The target was the DUF4377 domain-containing protein from Bizionia.

Target sequence, possibly a single domain of the protein: MKLENILFGLIVLITFSCSHTDATIMYIANEQVDCVGVSPQKCMQIKFNSQDDWTFYYGQIEGFTFETGYYYKLSVSKETMANPPADASSIKYTLVEILEKSTTAID

Starting nanobody (VHH), numbered sequentially like the target: DVQLVESGGGLVHPGGSLRLSCAASGRTSSINSMGWFRQAPGKDREFVAAIDLYTEQTYYADSVQGRFTISRDNDKNSVYLQMNSLKPEDTAVYYCAAIRGPYNSVYESKYDYWGRGTQVTVSS

Predicted complex (target, then binder):
């Protein structure tokens, strides 16, 4: 039997602490708003819990194209970027699935 | 109203590290973003880093990217600035600042609340 547990265990611990991708629910409001992050732009309005207030989201959700007039409930994955551009977020969200798309608010 | 108190400044040799803290108190429920600015002697105050307290998106000035890390404490109204690989050019008074409302910014004029600052000196 090979006893590689020590080396493998050390590698696993290092990789476990680097990045973790997990799916989460994101709600998106039916309109973007004017906002100023690094520069004047349009922001989606998002929240992670249906009870929360809307907040501005700066940037894109990879794989998702926002359409004005629709509320969305998305499943998204979260990734922490190692070397983001200086004026960009360290966090990237990617669309996993559109769970709901409606012209009326989603609870 | 909101009060911001910085701590953790000091004197350090080049290549060293410091961790700044900013504690927010008062009516903090309306605070969506917090950030750090700095002012070196004879220079304008400049943006360093910011974090959106809801989405946890972070932003950094080019001059500190990869050396500084902004973070927050889930159990407290506090943000931190971990400063690694410090250079003499990082010598400044560091200010904590906060934005009321549902947005963030790298522009100083968008910040509603300011701390008094903490001195960071990087010298041999």
């Amino acid at each position: 039997m090979k006893l590689e547990n020590i080396l493998f265990g050390l590698i696993v611990l290092i990789t476990f602490s680097c990045s973790h991708t997990d799916a989460t629910i994101m709600y998106i409001a039916n309109e973007q708003v004017d906002c100023v992050g690094v520069s004047p732009q349009k922001c989606m309005q998002i929240k992670f819990n249906s009870q929360d207030d809307w907040t501005f989201y700066y940037g894109q959700i990879e794989g998702f194209t926002f359409e004005t007039g629709y509320y969305y409930k998305l499943s998204v994955s979260k990734e922490t970027m190692a070397n983001p551009p200086a004026d960009a977020s360290s966090i990237k969200y990617t669309l996993v699935e559109i769970l709901e798309k409606s012209t009326t608010a989603i609870d | 109203d909101v009060q911001l108190v910085e701590s953790g400044g000091g004197l350090v040799h080049p290549g060293g590290s410091l961790r700044l803290s900013c504690a927010a108190s008062g009516r903090t429920s309306s605070i969506n973003s917090m950030g750090w600015f700095r002012q070196a002697p004879g220079k304008d105050r400049e943006f360093v880093a910011a974090i959106d307290l809801y989405t946890e998106q972070t932003y950094y000035a080019d001059s500190v990217q990869g050396r500084f890390t902004i973070s927050r404490d889930n159990d407290k109204n506090s943000v931190y600035l971990q400063m690694n690989s410090l250079k003499p050019e990082d010598t400044a008074v560091y200010y904590c600042a906060a934005i009321r409302g549902p947005y963030n910014s790298v522009y100083e004029s968008k910040y509603d609340y300011w701390g008094r600052g903490t001195q960071v000196t990087v010298s041999s």

All structures and binding effects described here were computed, and none was measured.

The first candidate carried Y54→H in CDR2 of the binder and was predicted to bind worse than the starting design. Neither sequence could be placed reliably on the target, so the cost of the smaller, more polar ring could not be traced to a contact.

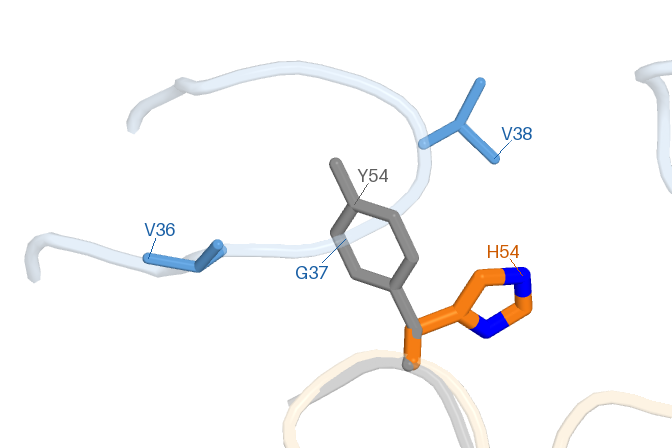
Y54→H near target V36, G37 and V38, with the old binder overlaid on the new pose, the old side chain in gray, the new one in orange and target residues in blue. The close-ups each come from a single predicted structure, whose polar contacts are dashed; the text counts only contacts that most of the models share.

With Y54→L at the same binder position, the modelled interaction got weaker. Leucine offered a nonpolar side chain without the ring or hydroxyl of tyrosine, but the binding geometry remained uncertain and gave no explanation.

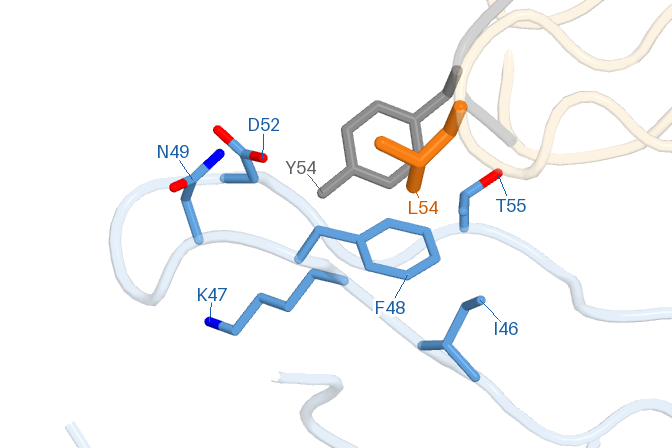
Y54→L with target I46, K47, F48, N49, D52 and T55.

The CDR2 substitution D52→P was predicted to weaken binding. Proline removed a charge and a backbone NH from the binder and may have constrained the loop unfavorably, although neither model was dependable enough to show this.

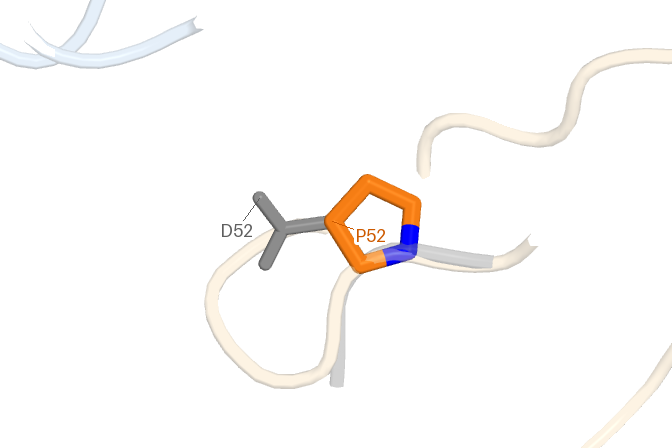
D52→P with the old binder overlaid on the new pose and no target residue close enough to be drawn.

When T58→P was introduced further along the binder's CDR2, the modelled interface deteriorated. Proline lacks both the hydroxyl and the backbone NH with which threonine can form hydrogen bonds. With the orientation on the target unresolved, their loss was only a possible cause.

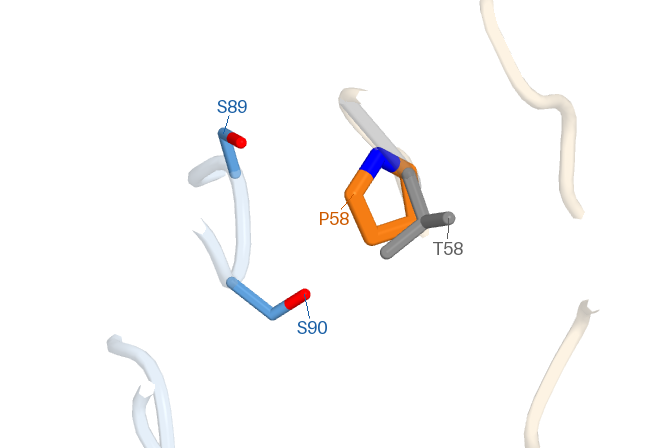
T58→P with target S89 and S90.

Y54→K left predicted binding about the same. A flexible, positively charged side chain was thus tolerated at this CDR2 position better than histidine or leucine, but it produced no trustworthy binding mode, and the starting design remained the parent sequence.

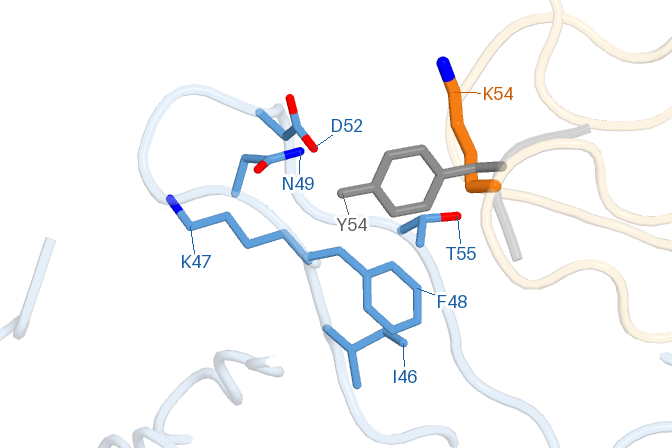
Y54→K with target I46, K47, F48, N49, D52 and T55.

A candidate with Y103→D in CDR3 was predicted to bind worse. Exchanging a large aromatic ring for a short carboxylate generally reduces the surface available for burial, though no specific contact could be assigned before or after the change.

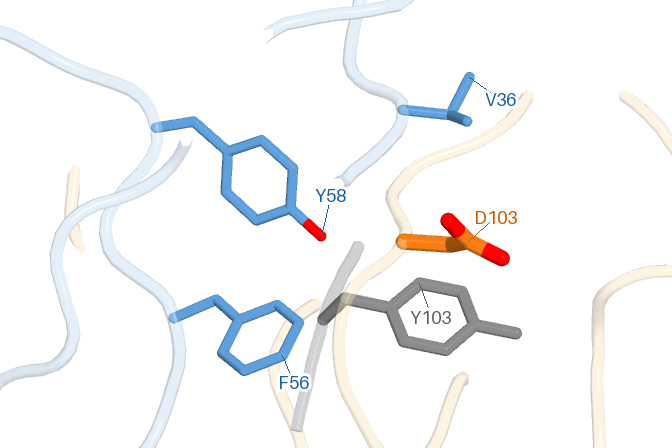
Y103→D with target V36, F56 and Y58.

With K110→Y, also in CDR3, the modelled interface improved. The binder now adopted a well-defined position, in which its Y110 lay against V36 on a strand of the target. An aromatic ring plausibly suited this nonpolar neighbor better than a charged lysine did. The candidate became the parent sequence.

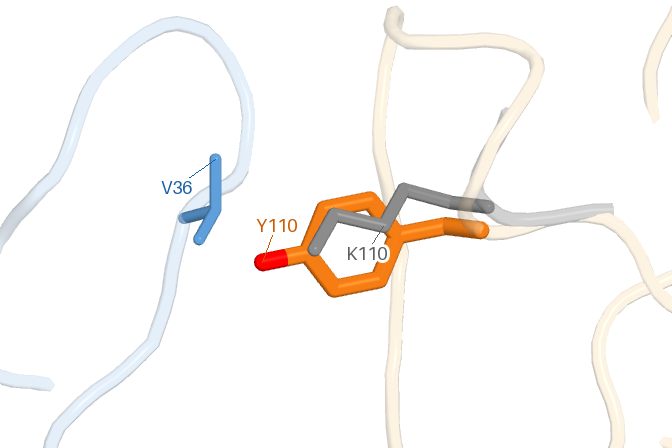
K110→Y with target V36.

On this background, Y54→R in CDR2 was predicted to weaken binding. Binder Y54 had rested against target K47, F48, D52 and T55, with hydrogen bonds to D52 and the F48 backbone. Arginine retained the contact with target T55 and hydrogen-bonded to the backbone of target D53, while binder V106 gained a contact with target G37. These gains apparently did not repay the loss of tyrosine's broader fit in this model, and the substitution was not kept.

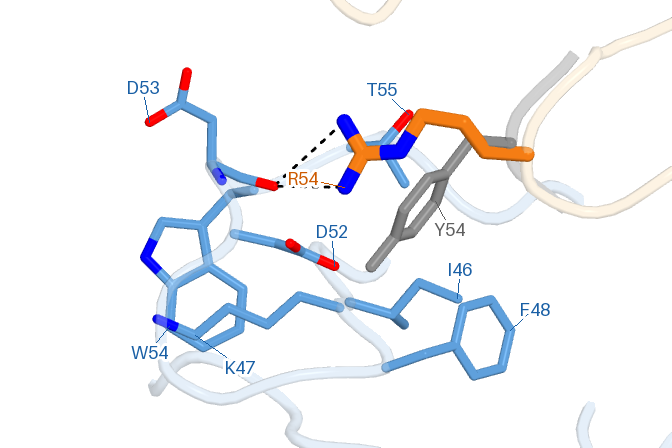
Y54→R with target I46, K47, F48, D52, D53, W54 and T55.

N104→L in CDR3 made the modelled interaction much stronger. Both asparagine and leucine lay against Y58, in a target loop, and hydrogen-bonded to it through the binder backbone. A backbone hydrogen bond from position 104 to target G37 disappeared, while binder Y59 came into contact with that glycine. Leucine was probably a better partner for the aromatic ring, since it can be buried without stripping water from a polar amide. It was carried forward alongside Y110.

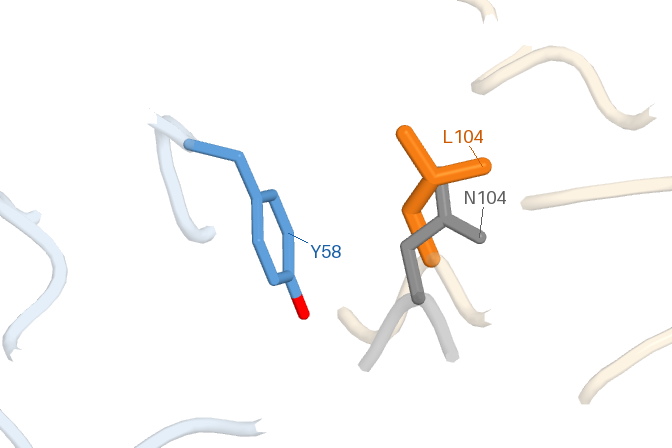
N104→L with target Y58.

The candidate bearing Y110→I in CDR3 was predicted to bind worse. In the parent sequence, binder Y110 now only grazed target V36, and isoleucine made no persistent contact with the target. The reach or flat shape of tyrosine may have mattered more than nonpolar character alone, although so marginal a contact explained the result only in part.

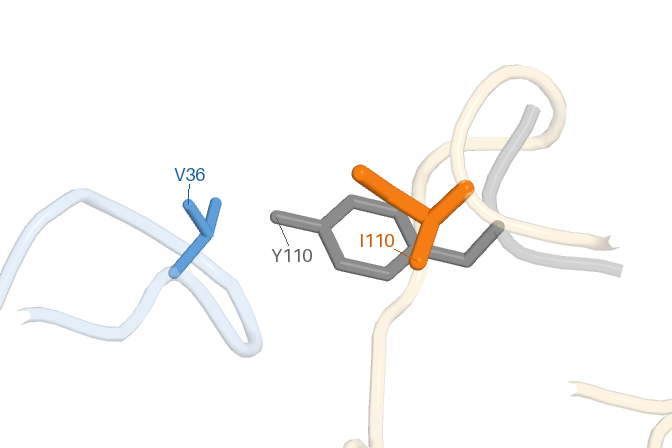
Y110→I with target V36.

After L104→T in CDR3, the modelled interface deteriorated sharply. Threonine preserved the backbone hydrogen bond to target Y58 but no longer nestled against that residue. Binder Q57 also lost its close contact with target Y58, and binder Y59 separated from target G37. Taken with the asparagine result, this suggested that position 104 needed a sizeable nonpolar side chain, which may also have helped seat the neighboring CDR2.

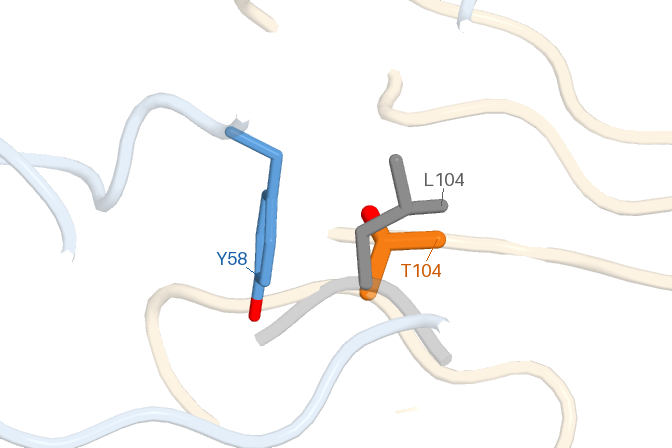
L104→T with target Y58.

Y54→R was tested again, now in the parent sequence containing L104, and was predicted to strengthen binding. As before, it gave up tyrosine's contacts with target K47 and F48, lay against target T55 and hydrogen-bonded to the backbone of target D53. This time it also formed a salt bridge with target D52, and the backbone of binder T55 gained a hydrogen bond to target Y93.

The two arginine candidates differed only at position 104. Leucine there may have settled the binder so that arginine could make use of the acidic target loop, which would explain why the same substitution had opposite effects. R54 joined the parent sequence.

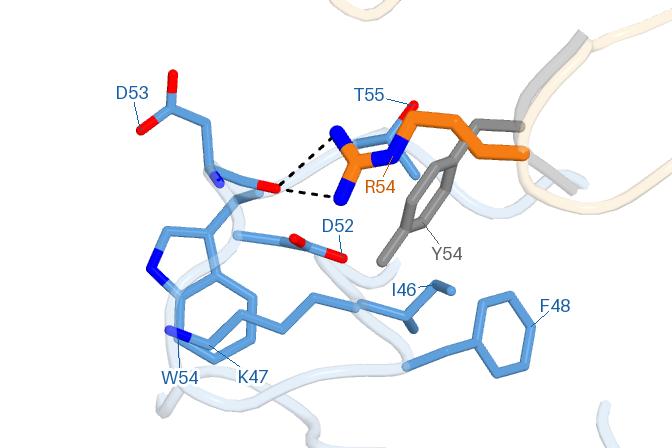
Y54→R in the L104 background, with target I46, K47, F48, D52, D53, W54 and T55.

With T55→N in the binder's CDR2, the modelled interaction got much weaker. The threonine had touched target I46 and hydrogen-bonded through its backbone to target Y93. Asparagine instead bonded to target T55 and the backbone of target F56.

The rearrangement spread to other binder residues. N32 lost its hydrogen bond to target T55, and R54 lost its bond to the target D53 backbone. Q57 exchanged its close contact with target Y58 for a hydrogen bond to the target F56 backbone, while Y59 moved against target Y58. The compact, partly nonpolar threonine probably fitted beside the isoleucine in a way that new polar contacts could not replace.

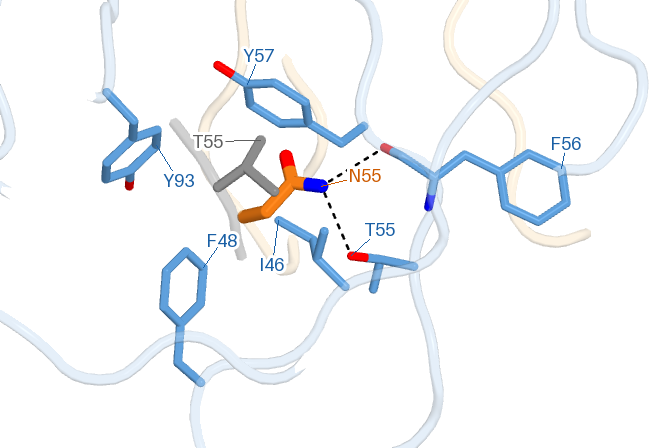
T55→N with target I46, F48, T55, F56, Y57 and Y93.

P102→M in CDR3 was predicted to weaken binding greatly. Methionine kept proline's contacts with target T55 and F56, including the backbone-to-backbone hydrogen bond with F56. It also reached target W54, whose backbone gained a hydrogen bond from binder R54. The contacts therefore did not account for the outcome. One possibility is that the rigid proline held CDR3 in a shape suited to pairing with the target strand.

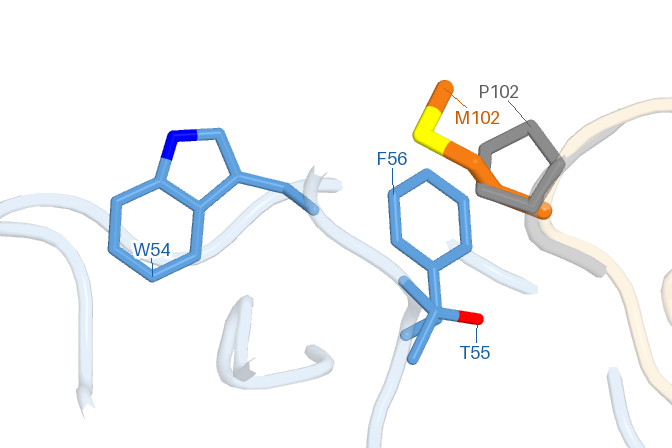
P102→M with target W54, T55 and F56.

The CDR2 candidate D52→N was predicted to bind better. Binder D52 had only brushed target T55 and F56, whereas asparagine formed a hydrogen bond with target T55. Binder E56 also gained a contact with target I91. The amide is similar in size to the carboxylate but is neutral and can donate a hydrogen bond, which probably suited this uncharged stretch of strand. N52 was retained in the parent sequence.

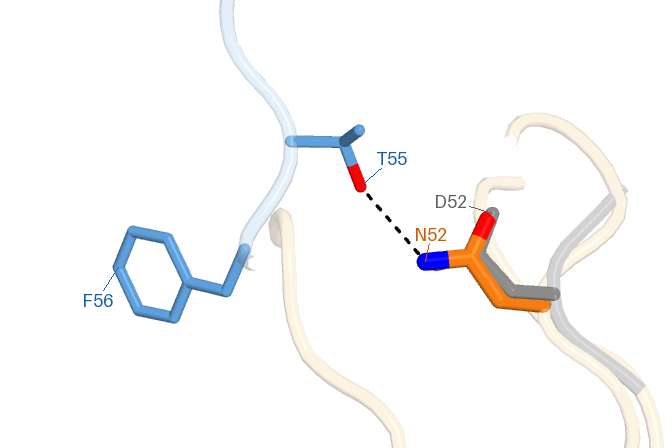
D52→N with target T55 and F56.

Y59→H in CDR2 left the modelled interaction essentially unchanged. Like tyrosine, histidine lay against G37 and V38 in a target loop, and binder Y110 gained a closer contact with target V36. A smaller ring thus appeared sufficient to cover this spot, but it brought no clear advantage, and tyrosine stayed.

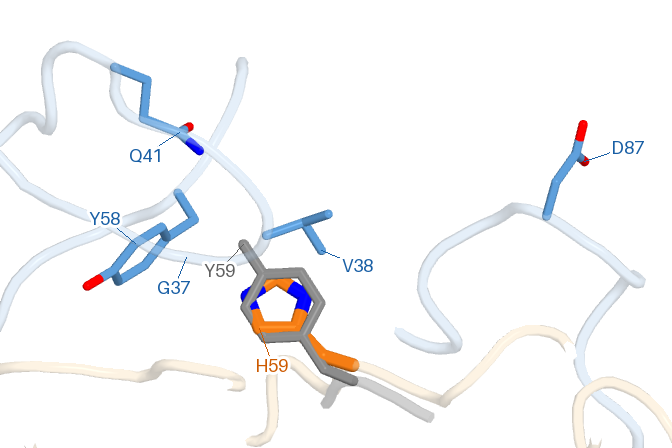
Y59→H with target G37, V38, Q41, Y58 and D87.

When the same binder position received Y59→K, the modelled interface deteriorated markedly. Lysine lost the contacts with target G37 and V38 and made only a glancing approach to target Y58. Because tyrosine and histidine performed alike, the likely requirement was a flat ring that could lie over the glycine and valine, a shape that a flexible, charged chain could not supply.

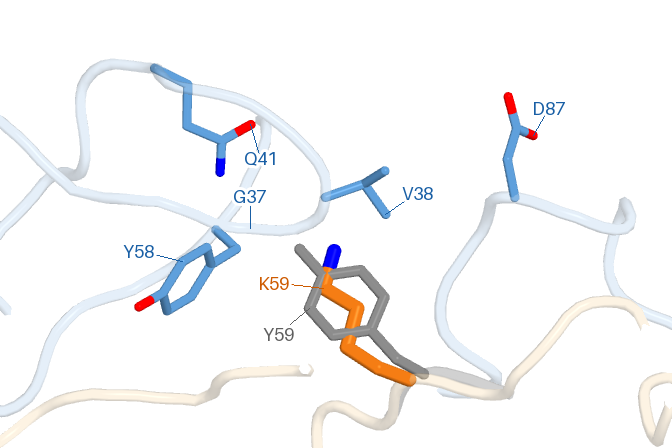
Y59→K with target G37, V38, Q41, Y58 and D87.

Q57→V in CDR2 was predicted to weaken binding. Glutamine had extended along target Y57, Y58 and S89 and hydrogen-bonded to the Y58 backbone, whereas valine touched only Y57. Binder T55 gained a contact with target Y57, but binder N32 lost its hydrogen bond to target T55. Despite the aromatic surroundings, the position seemed to need glutamine's length and polar tip.

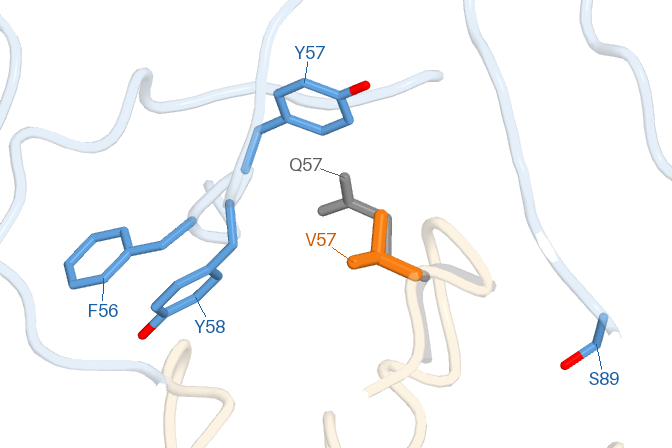
Q57→V with target F56, Y57, Y58 and S89.

The best design overall combined D52→N, Y54→R, N104→L and K110→Y. It was predicted to bind far better than the starting nanobody, and its interface was modelled with confidence.

Final sequence: DVQLVESGGGLVHPGGSLRLSCAASGRTSSINSMGWFRQAPGKDREFVAAINLRTEQTYYADSVQGRFTISRDNDKNSVYLQMNSLKPEDTAVYYCAAIRGPYLSVYESYYDYWGRGTQVTVSS

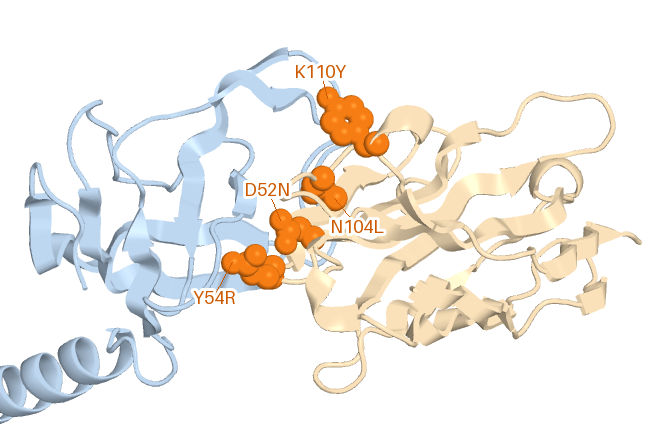
The whole final complex, with the target in pale blue, the binder in pale orange and the side chains that differ from the starting design as orange spheres.

In the final model, CDR2 and CDR3 carried most of the interface and converged on target residues T55 to Y58. There the predictions favored neutral hydrogen-bonding groups beside target T55, supplied by binder N52 and by N32 of CDR1, and a long polar side chain, binder Q57, along target Y57 and Y58. In CDR3 they favored proline at 102, paired with the target F56 backbone, tyrosine at 103 against the same residue, and a sizeable nonpolar leucine at 104 against target Y58.

Around this center, the predictions favored a compact threonine at binder position 55, beside target I46, and a ring at binder position 59, over target G37 and V38. Binder V106 and Y107 also engaged the target's V36 to V38 segment, E56 formed a salt bridge with target K78, T58 hydrogen-bonded to target S89 and S90, and framework Q65 bonded to the target P84 backbone. Of these, only T58 was varied. Tyrosine was preferred at binder position 110, although it had no steady contact in the final model. Arginine was preferred at 54 only once L104 was present, and in the final model it retained its hydrogen bond to the target D53 backbone, though not the salt bridge.

Within the binder, the predictions disfavored proline at 52 or 58, aspartate at 52 or 103, lysine at 59 or 110, a small polar residue at 104 and a short nonpolar one at 57. They also disfavored asparagine at 55 and methionine at 102, where new contacts came with much weaker predicted binding. Overall, they favored a binder that covered the target's aromatic and nonpolar patches with rings and leucine while keeping the backbone hydrogen bonds of both loops in place.